# Editing a minibinder against a TfoX N-terminal domain-containing protein

The target was a TfoX N-terminal domain-containing protein from Bacteroidota.

Target sequence: MTEQESLFNSIGEKLGEKSQMFGKPCYKVNKKAFACFFQNAMVFKLTDEAHKKALSLDGSQLFDPSGKGRAMKEWVQVPFDYKEQWKGFAEKALEYVGDR

Starting binder: YEELINEAMDLANTIEDPEAREDARVYVEEMVKDFFDDVEDVTDEDYIYRELKETIRVIKGFIRKYIRQLRAAANN

Every structure and every effect on binding below was predicted by computer, and none was measured.

## Alanine 24 to glutamate, aspartate 34 to tyrosine, phenylalanine 62 to tyrosine

These edits were predicted to be very harmful. In the starting design, Ala24 on helix 2 grazed the target's Phe22, and Asp34 hydrogen-bonded to the backbone of target Lys73. The binder's Phe62, on helix 3, lay against target Phe22, Pro65 and Ser66. The candidate could not be placed reliably, so no single edit could be blamed. The starting design remained the incumbent, the best so far and the base for further edits.

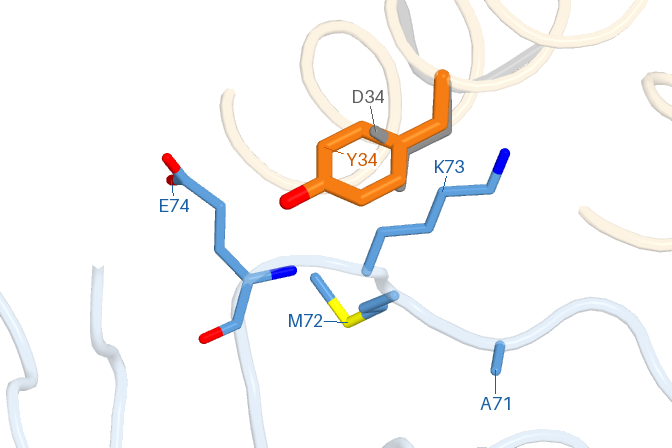
Aspartate 34 to tyrosine, overlaid on the earlier pose near target Met72 and Lys73, with the old side chain gray, the new one orange and target residues blue. Only one of the repeated predictions is pictured each time, with dashes for its possible hydrogen bonds; some don't hold up in repeat predictions, and the text doesn't count them.

## Tyrosine 47 to phenylalanine, threonine 55 to leucine, tyrosine 66 to phenylalanine

Computed binding hardly moved, and these helix 3 edits were not kept. Position 47 had no stable contact either way. Leu55 still rested on target Arg70 but lacked threonine's hydrogen bond, and the binder's Glu51 lost its salt bridge to that arginine. Phe66 met target Phe22 as tyrosine had, suggesting that the hydroxyl was dispensable. The binder's Asp23 also shifted its packing from target Met21 to Phe22.

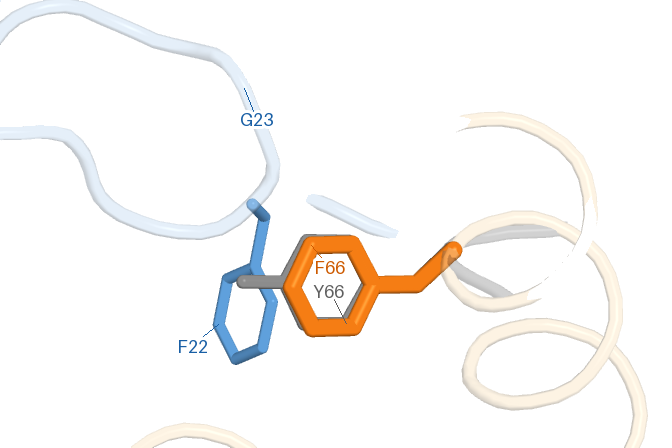
Tyrosine 66 to phenylalanine, beside target Phe22 and Gly23.

## Aspartate 23 to glutamine, tyrosine 66 to isoleucine

The predicted effect was negative. On helix 2, Gln23 stayed against target Met21 but exchanged aspartate's salt bridge with target Lys28 for a hydrogen bond to the backbone of target Gln20. Ile66 still touched target Phe22, though without an aromatic face. Either the lost charge pair or the lost ring could have been responsible.

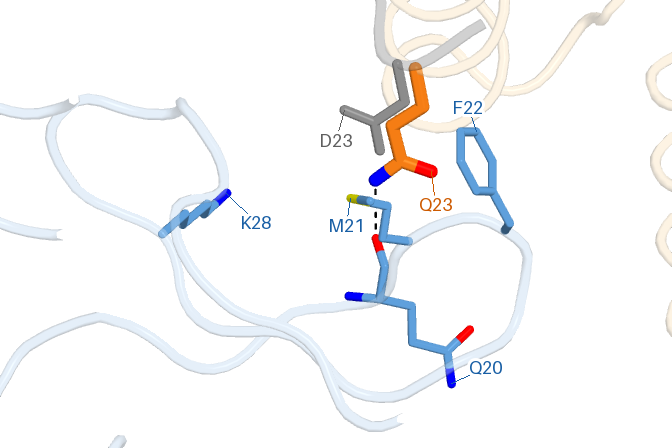
Aspartate 23 to glutamine, with target Gln20, Met21 and Lys28.

## Phenylalanine 62 to serine, tyrosine 66 to phenylalanine

Computed binding went down sharply. Where Phe62 had covered target Phe22, Pro65 and Ser66, the small, polar serine only brushed the first and last. Phe66 kept its contact with target Phe22 and had been tolerated in an earlier candidate, so the likelier cause was removing the ring at binder position 62 from a largely nonpolar patch.

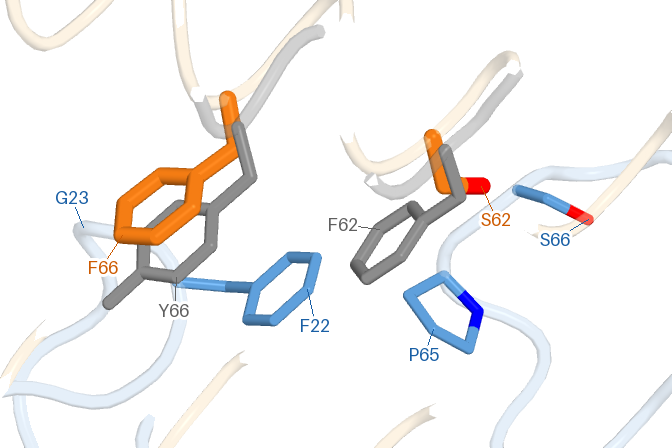
Phenylalanine 62 to serine and tyrosine 66 to phenylalanine, near target Phe22, Pro65 and Ser66.

## Aspartate 34 to asparagine, glutamine 69 to glutamate

This pair was predicted to diminish binding. Asn34 still leaned on target Lys73 but lost the backbone hydrogen bond, along with a negative charge that had probably suited the lysine. On helix 3, Gln69 had only skimmed target Phe22 and Gly23, and Glu69 skimmed just the former. The contacts pointed more toward position 34, although the edits were not separated.

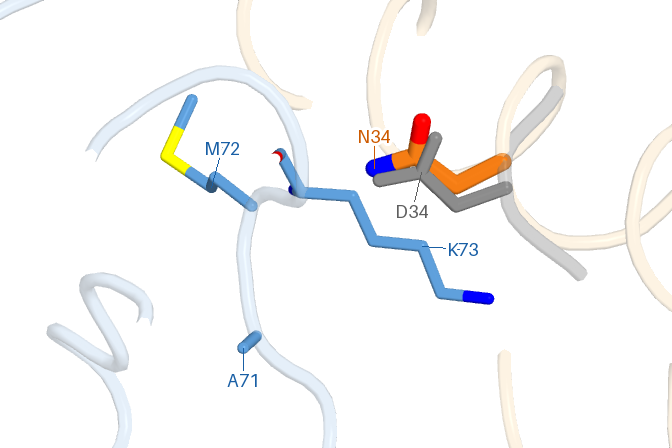
Aspartate 34 to asparagine, beside target Ala71, Met72 and Lys73.

## Lysine 33 to arginine, valine 58 to isoleucine

This pair was predicted to boost binding, and the candidate became the incumbent. Lys33 on helix 2 had made no lasting contact, whereas arginine, with its longer reach and broad charged group, formed a salt bridge with target Glu74. Ile58 on helix 3 sat against target Lys68 and Arg70 as valine had, and its extra carbon may have fitted their hydrocarbon stems more snugly. Either edit could have supplied the gain.

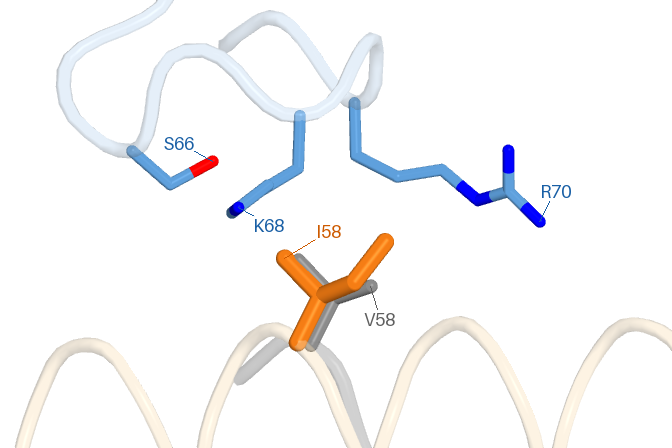
Valine 58 to isoleucine, with target Ser66, Lys68 and Arg70.

## Aspartate 23 to isoleucine, alanine 24 to tryptophan

Together these were predicted to be harmless but no better, so the incumbent stayed. Ile23 gave up the salt bridge to target Lys28 while packing against target Met21, Phe22 and Lys28, and Trp24 made fuller contact with that phenylalanine than alanine had. Meanwhile the binder's Glu19 lost its hydrogen bond to target Ser19, and its Tyr66 came away from target Phe22. The new nonpolar contacts may have roughly offset the losses.

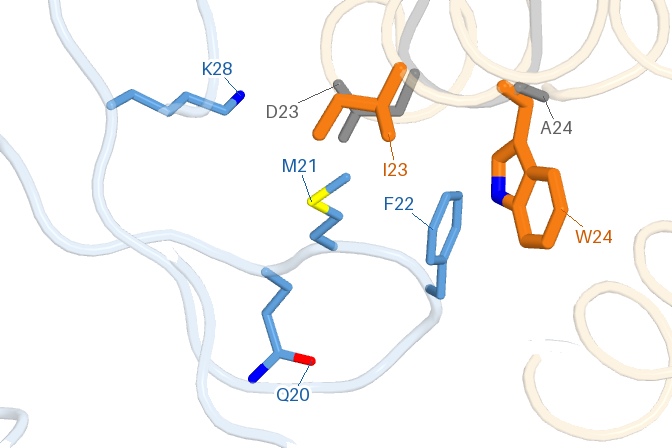
Aspartate 23 to isoleucine and alanine 24 to tryptophan, near target Met21, Phe22 and Lys28.

## Valine 26 to glutamate, methionine 31 to arginine

The predicted effect of these helix 2 edits was strongly negative. In the incumbent, Val26 had no regular partner and Met31 rested on target Arg70. No dependable binding geometry emerged for the candidate. Repulsion between the new Arg31 and the target's arginine was a plausible cause, but Glu26 could also have contributed.

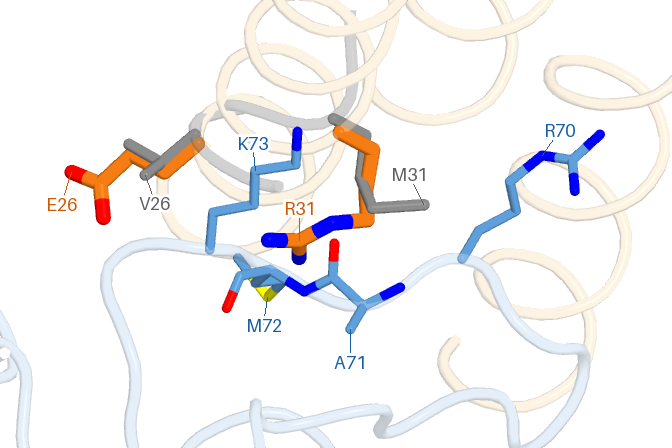
Methionine 31 to arginine and valine 26 to glutamate, overlaid on the earlier pose near target Arg70 and Met72.

## Glutamate 19 to aspartate, phenylalanine 62 to tryptophan

Computed binding fell steeply. Glu19 on helix 2 had hydrogen-bonded to target Ser19 and formed a salt bridge with target Lys28. Aspartate, one carbon shorter, did neither and merely grazed target Lys31. Trp62 kept the same partners as phenylalanine, while the binder's Asp23 slipped off target Met21. Lost reach at position 19 was the more visible problem, though the bulkier ring might also have shifted the fit.

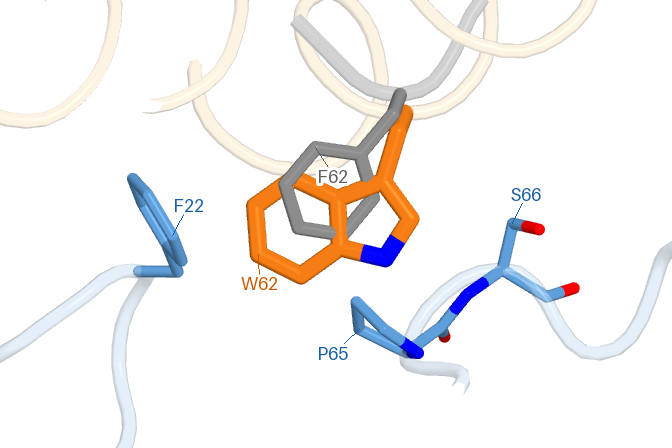
Phenylalanine 62 to tryptophan, with target Phe22, Pro65 and Ser66.

## Aspartate 34 to glutamine, glutamate 54 to tryptophan

These edits were predicted to diminish binding greatly. Gln34 hydrogen-bonded to the target backbone at Ala71 as well as Lys73, and position 54 on helix 3 scarcely reached target Arg70 before or after. The binder's Met31 gained contact with target Met72, but its Glu30 lost a hydrogen bond to target Trp75. Such mixed changes did not explain so large a drop, although removing two acids near a basic loop may have mattered.

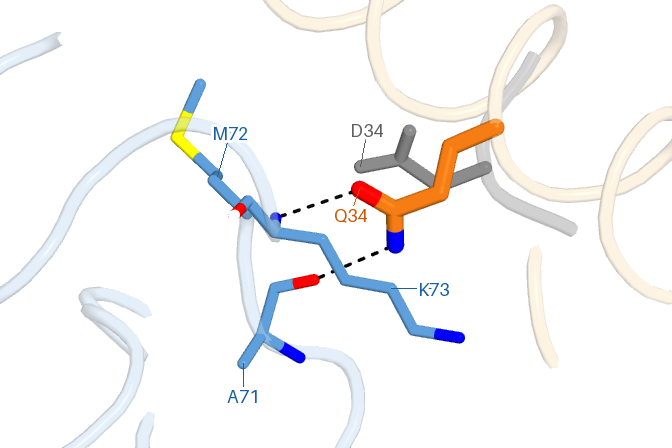
Aspartate 34 to glutamine, beside target Ala71, Met72 and Lys73.

## Tyrosine 27 to histidine, aspartate 34 to glutamate, isoleucine 58 to tyrosine

The combination was predicted to be very harmful. Tyr27 on helix 2 had spanned target Phe22 and Met72, Asp34 had held target Lys73, and Ile58 had lain against target Lys68 and Arg70. A smaller, more polar ring, a longer acid and a bulky aromatic could each have disturbed that fit, but the modelled complex was too uncertain to say which did.

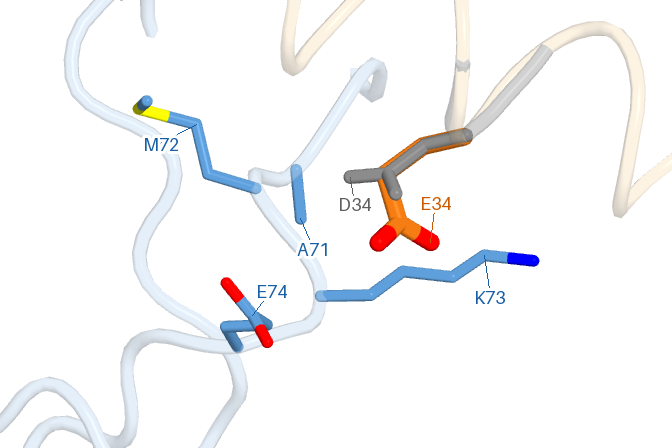
Aspartate 34 to glutamate, overlaid on the earlier pose near target Lys73 and Glu74.

## Methionine 31 to tyrosine, aspartate 34 to glutamate, aspartate 38 to glutamine

Computed binding went far down. These positions ran along one face of helix 2, where Met31 had touched target Arg70 and both aspartates had engaged target Lys73, Asp38 through a salt bridge. The candidate had no trustworthy placement from which to read new contacts. Every candidate that replaced Asp34 had fared worse, hinting at a need for a short acid there, though other edits always came along.

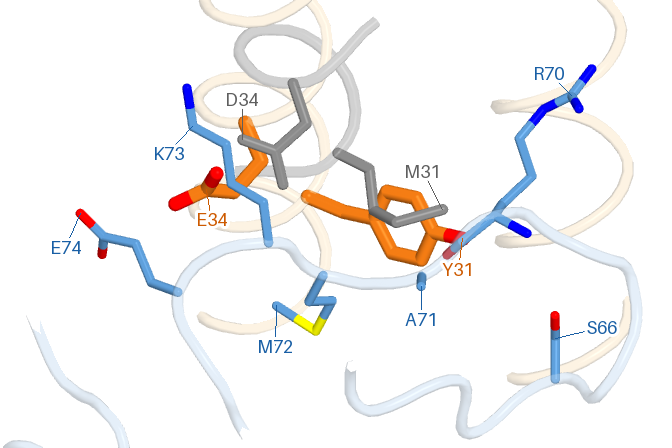
Aspartate 34 to glutamate and methionine 31 to tyrosine, near target Arg70, Met72 and Lys73.

## Glutamate 30 to histidine, threonine 55 to isoleucine, tyrosine 66 to arginine

Here the predicted effect was large and negative. Glu30 on helix 2 had formed a salt bridge with target Lys45, hydrogen-bonded to target Trp75 and touched target Met72, despite the like charge of target Glu74 nearby. Thr55 had hydrogen-bonded to target Arg70, and Tyr66 had met target Phe22. The candidate's position on the target was unresolved. Since leucine had been tolerated at 55, losing the acid at 30 or adding a charge at 66 seemed likelier causes.

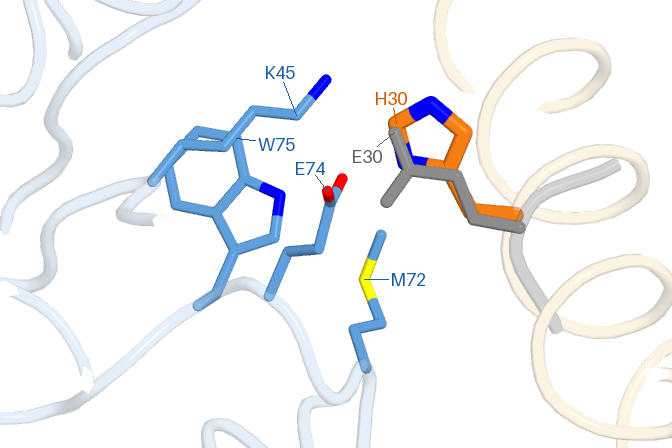
Glutamate 30 to histidine, with target Lys45, Met72, Glu74 and Trp75.

## Glutamate 51 to valine, glutamine 69 to histidine

The predicted effect was neutral, and neither helix 3 edit was carried forward. Val51 lost glutamate's salt bridge and hardly reached target Arg70, while His69 settled against target Gly23, which glutamine had only skimmed. Either that salt bridge was worth little, as is common for exposed ones, or the histidine made up for it.

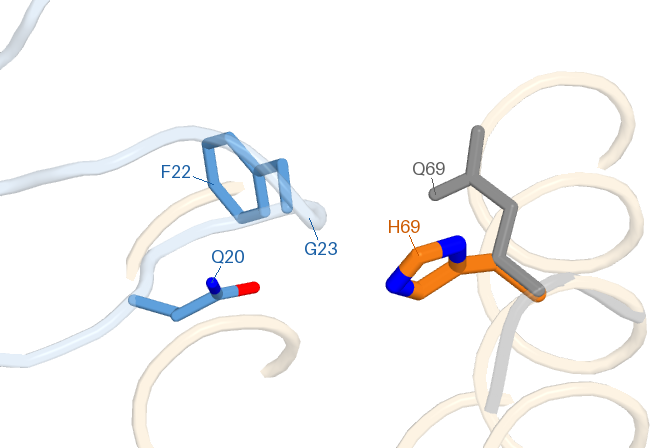
Glutamine 69 to histidine, near target Gln20, Phe22 and Gly23.

## Glutamate 19 to leucine, glutamate 51 to leucine

Computed binding went down with this pair. Leu19 found no stable partner, giving up the polar links to target Ser19 and Lys28, and Leu51 replaced the salt bridge to target Arg70 with a glancing touch. Because the previous candidate had lost that same bridge without apparent cost, position 19 was the stronger suspect.

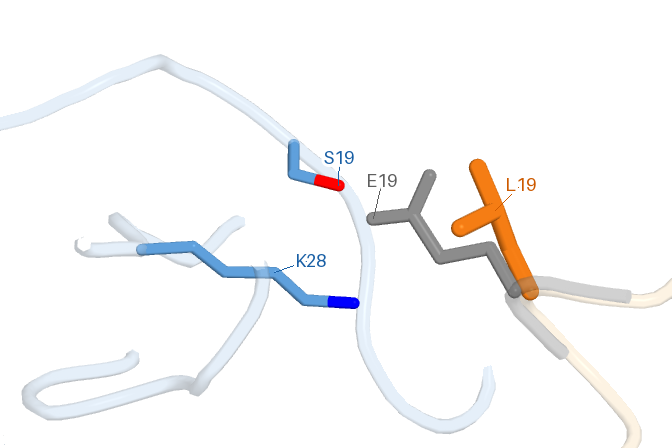
Glutamate 19 to leucine, with target Ser19 and Lys28.

## Glutamate 19 to glycine, glutamate 30 to leucine, aspartate 38 to leucine

This set was predicted to be severely harmful. The three acids on helix 2 had paired with target Lys28, Lys45 and Lys73 respectively, and without them no convincing complex was modelled. Loss of charge complementarity was a reasonable explanation, and glycine might also have loosened the helix.

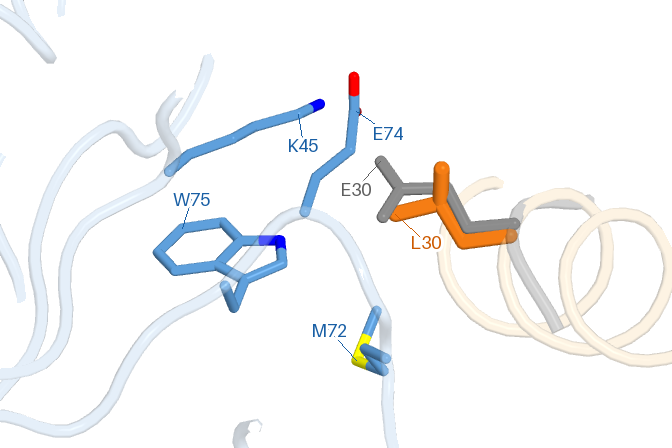
Glutamate 30 to leucine, overlaid on the earlier pose near target Lys45, Met72 and Trp75.

## Glutamate 29 to lysine, aspartate 41 to histidine, threonine 55 to valine

This set was predicted to be helpful, and all three edits entered the incumbent. Neither position 29 on helix 2 nor position 41 in a loop held a lasting target contact before or after. Val55, nonpolar but about the size of threonine, packed against target Arg70 instead of hydrogen-bonding to it. That may have suited the arginine's stem, but leucine had also packed there without a net gain, so the contacts left the cause open.

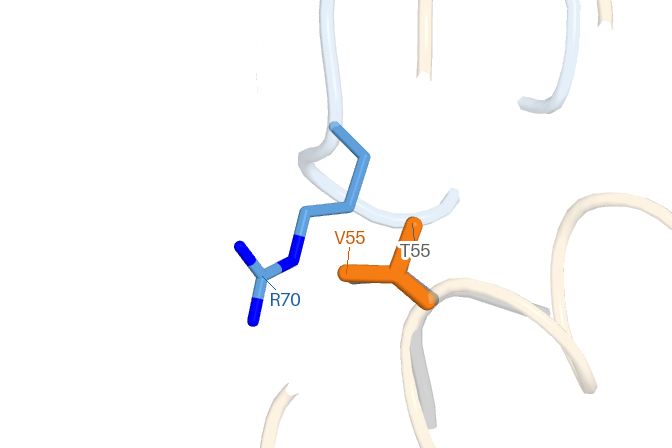
Threonine 55 to valine, beside target Arg70.

## Tyrosine 1 to proline, glutamate 22 to phenylalanine

Computed binding went up, and both edits were kept. Position 1, in the binder's N-terminal loop, had no consistent target contact in either form. On helix 2, Glu22 had also lacked a partner, but the binder's new Phe22 lay against target Lys32. A ring along a lysine's hydrocarbon chain plausibly extended the interface, although a contribution from Pro1 could not be excluded.

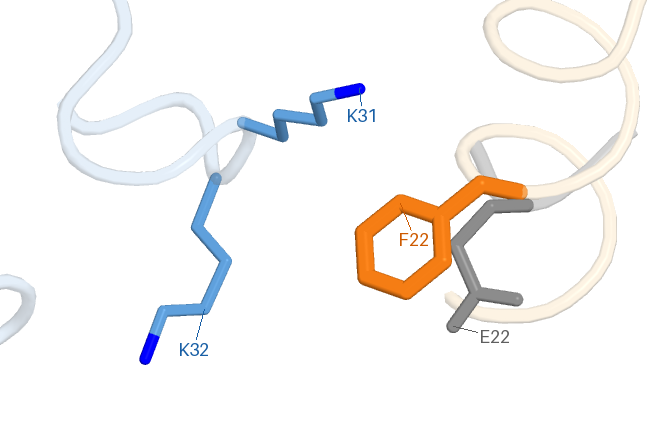
Glutamate 22 to phenylalanine, near target Lys31 and Lys32.

## The final design and what this target wants

That last candidate was the best overall, with a confidently modelled interface and far better predicted binding than the start. It carried lysine 33 to arginine, valine 58 to isoleucine, glutamate 29 to lysine, aspartate 41 to histidine, threonine 55 to valine, tyrosine 1 to proline and glutamate 22 to phenylalanine.

Final binder: PEELINEAMDLANTIEDPEARFDARVYVKEMVRDFFDDVEHVTDEDYIYRELKEVIRIIKGFIRKYIRQLRAAANN

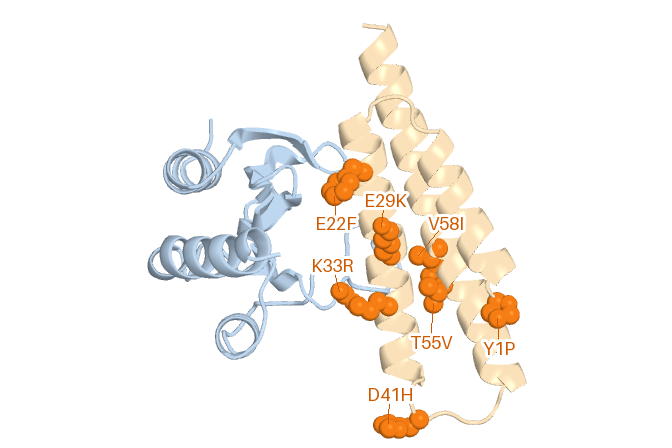
The whole final complex, with the target pale blue, the binder pale orange and the side chains that differ from the start as orange spheres.

On the binder's helix 2, the predictions favored acids of suitable length facing the target's lysines: Glu19 for target Lys28 and Ser19, Glu30 for target Lys45 and Trp75, and Asp34 and Asp38 for target Lys73. The binder's Arg33 supplied the opposite charge for target Glu74.

They also favored aromatic rings at binder positions 27, 62 and 66 around target Phe22, with phenylalanine preferred at 62, and another ring at binder position 22 against target Lys32. Moderately sized nonpolar side chains, the binder's Met31, Val55 and Ile58, suited the target loop bearing Lys68 and Arg70. The binder's Asp23 and Glu51 appeared more negotiable, at least when new packing accompanied their replacement.

Because edits always came in groups, these preferences were inferences. The predictions argued against shortening or neutralizing the binder's Glu19, replacing its Glu30 or Asp34, shrinking its Phe62 to a small polar residue, or placing a positive charge at position 31 beside target Arg70.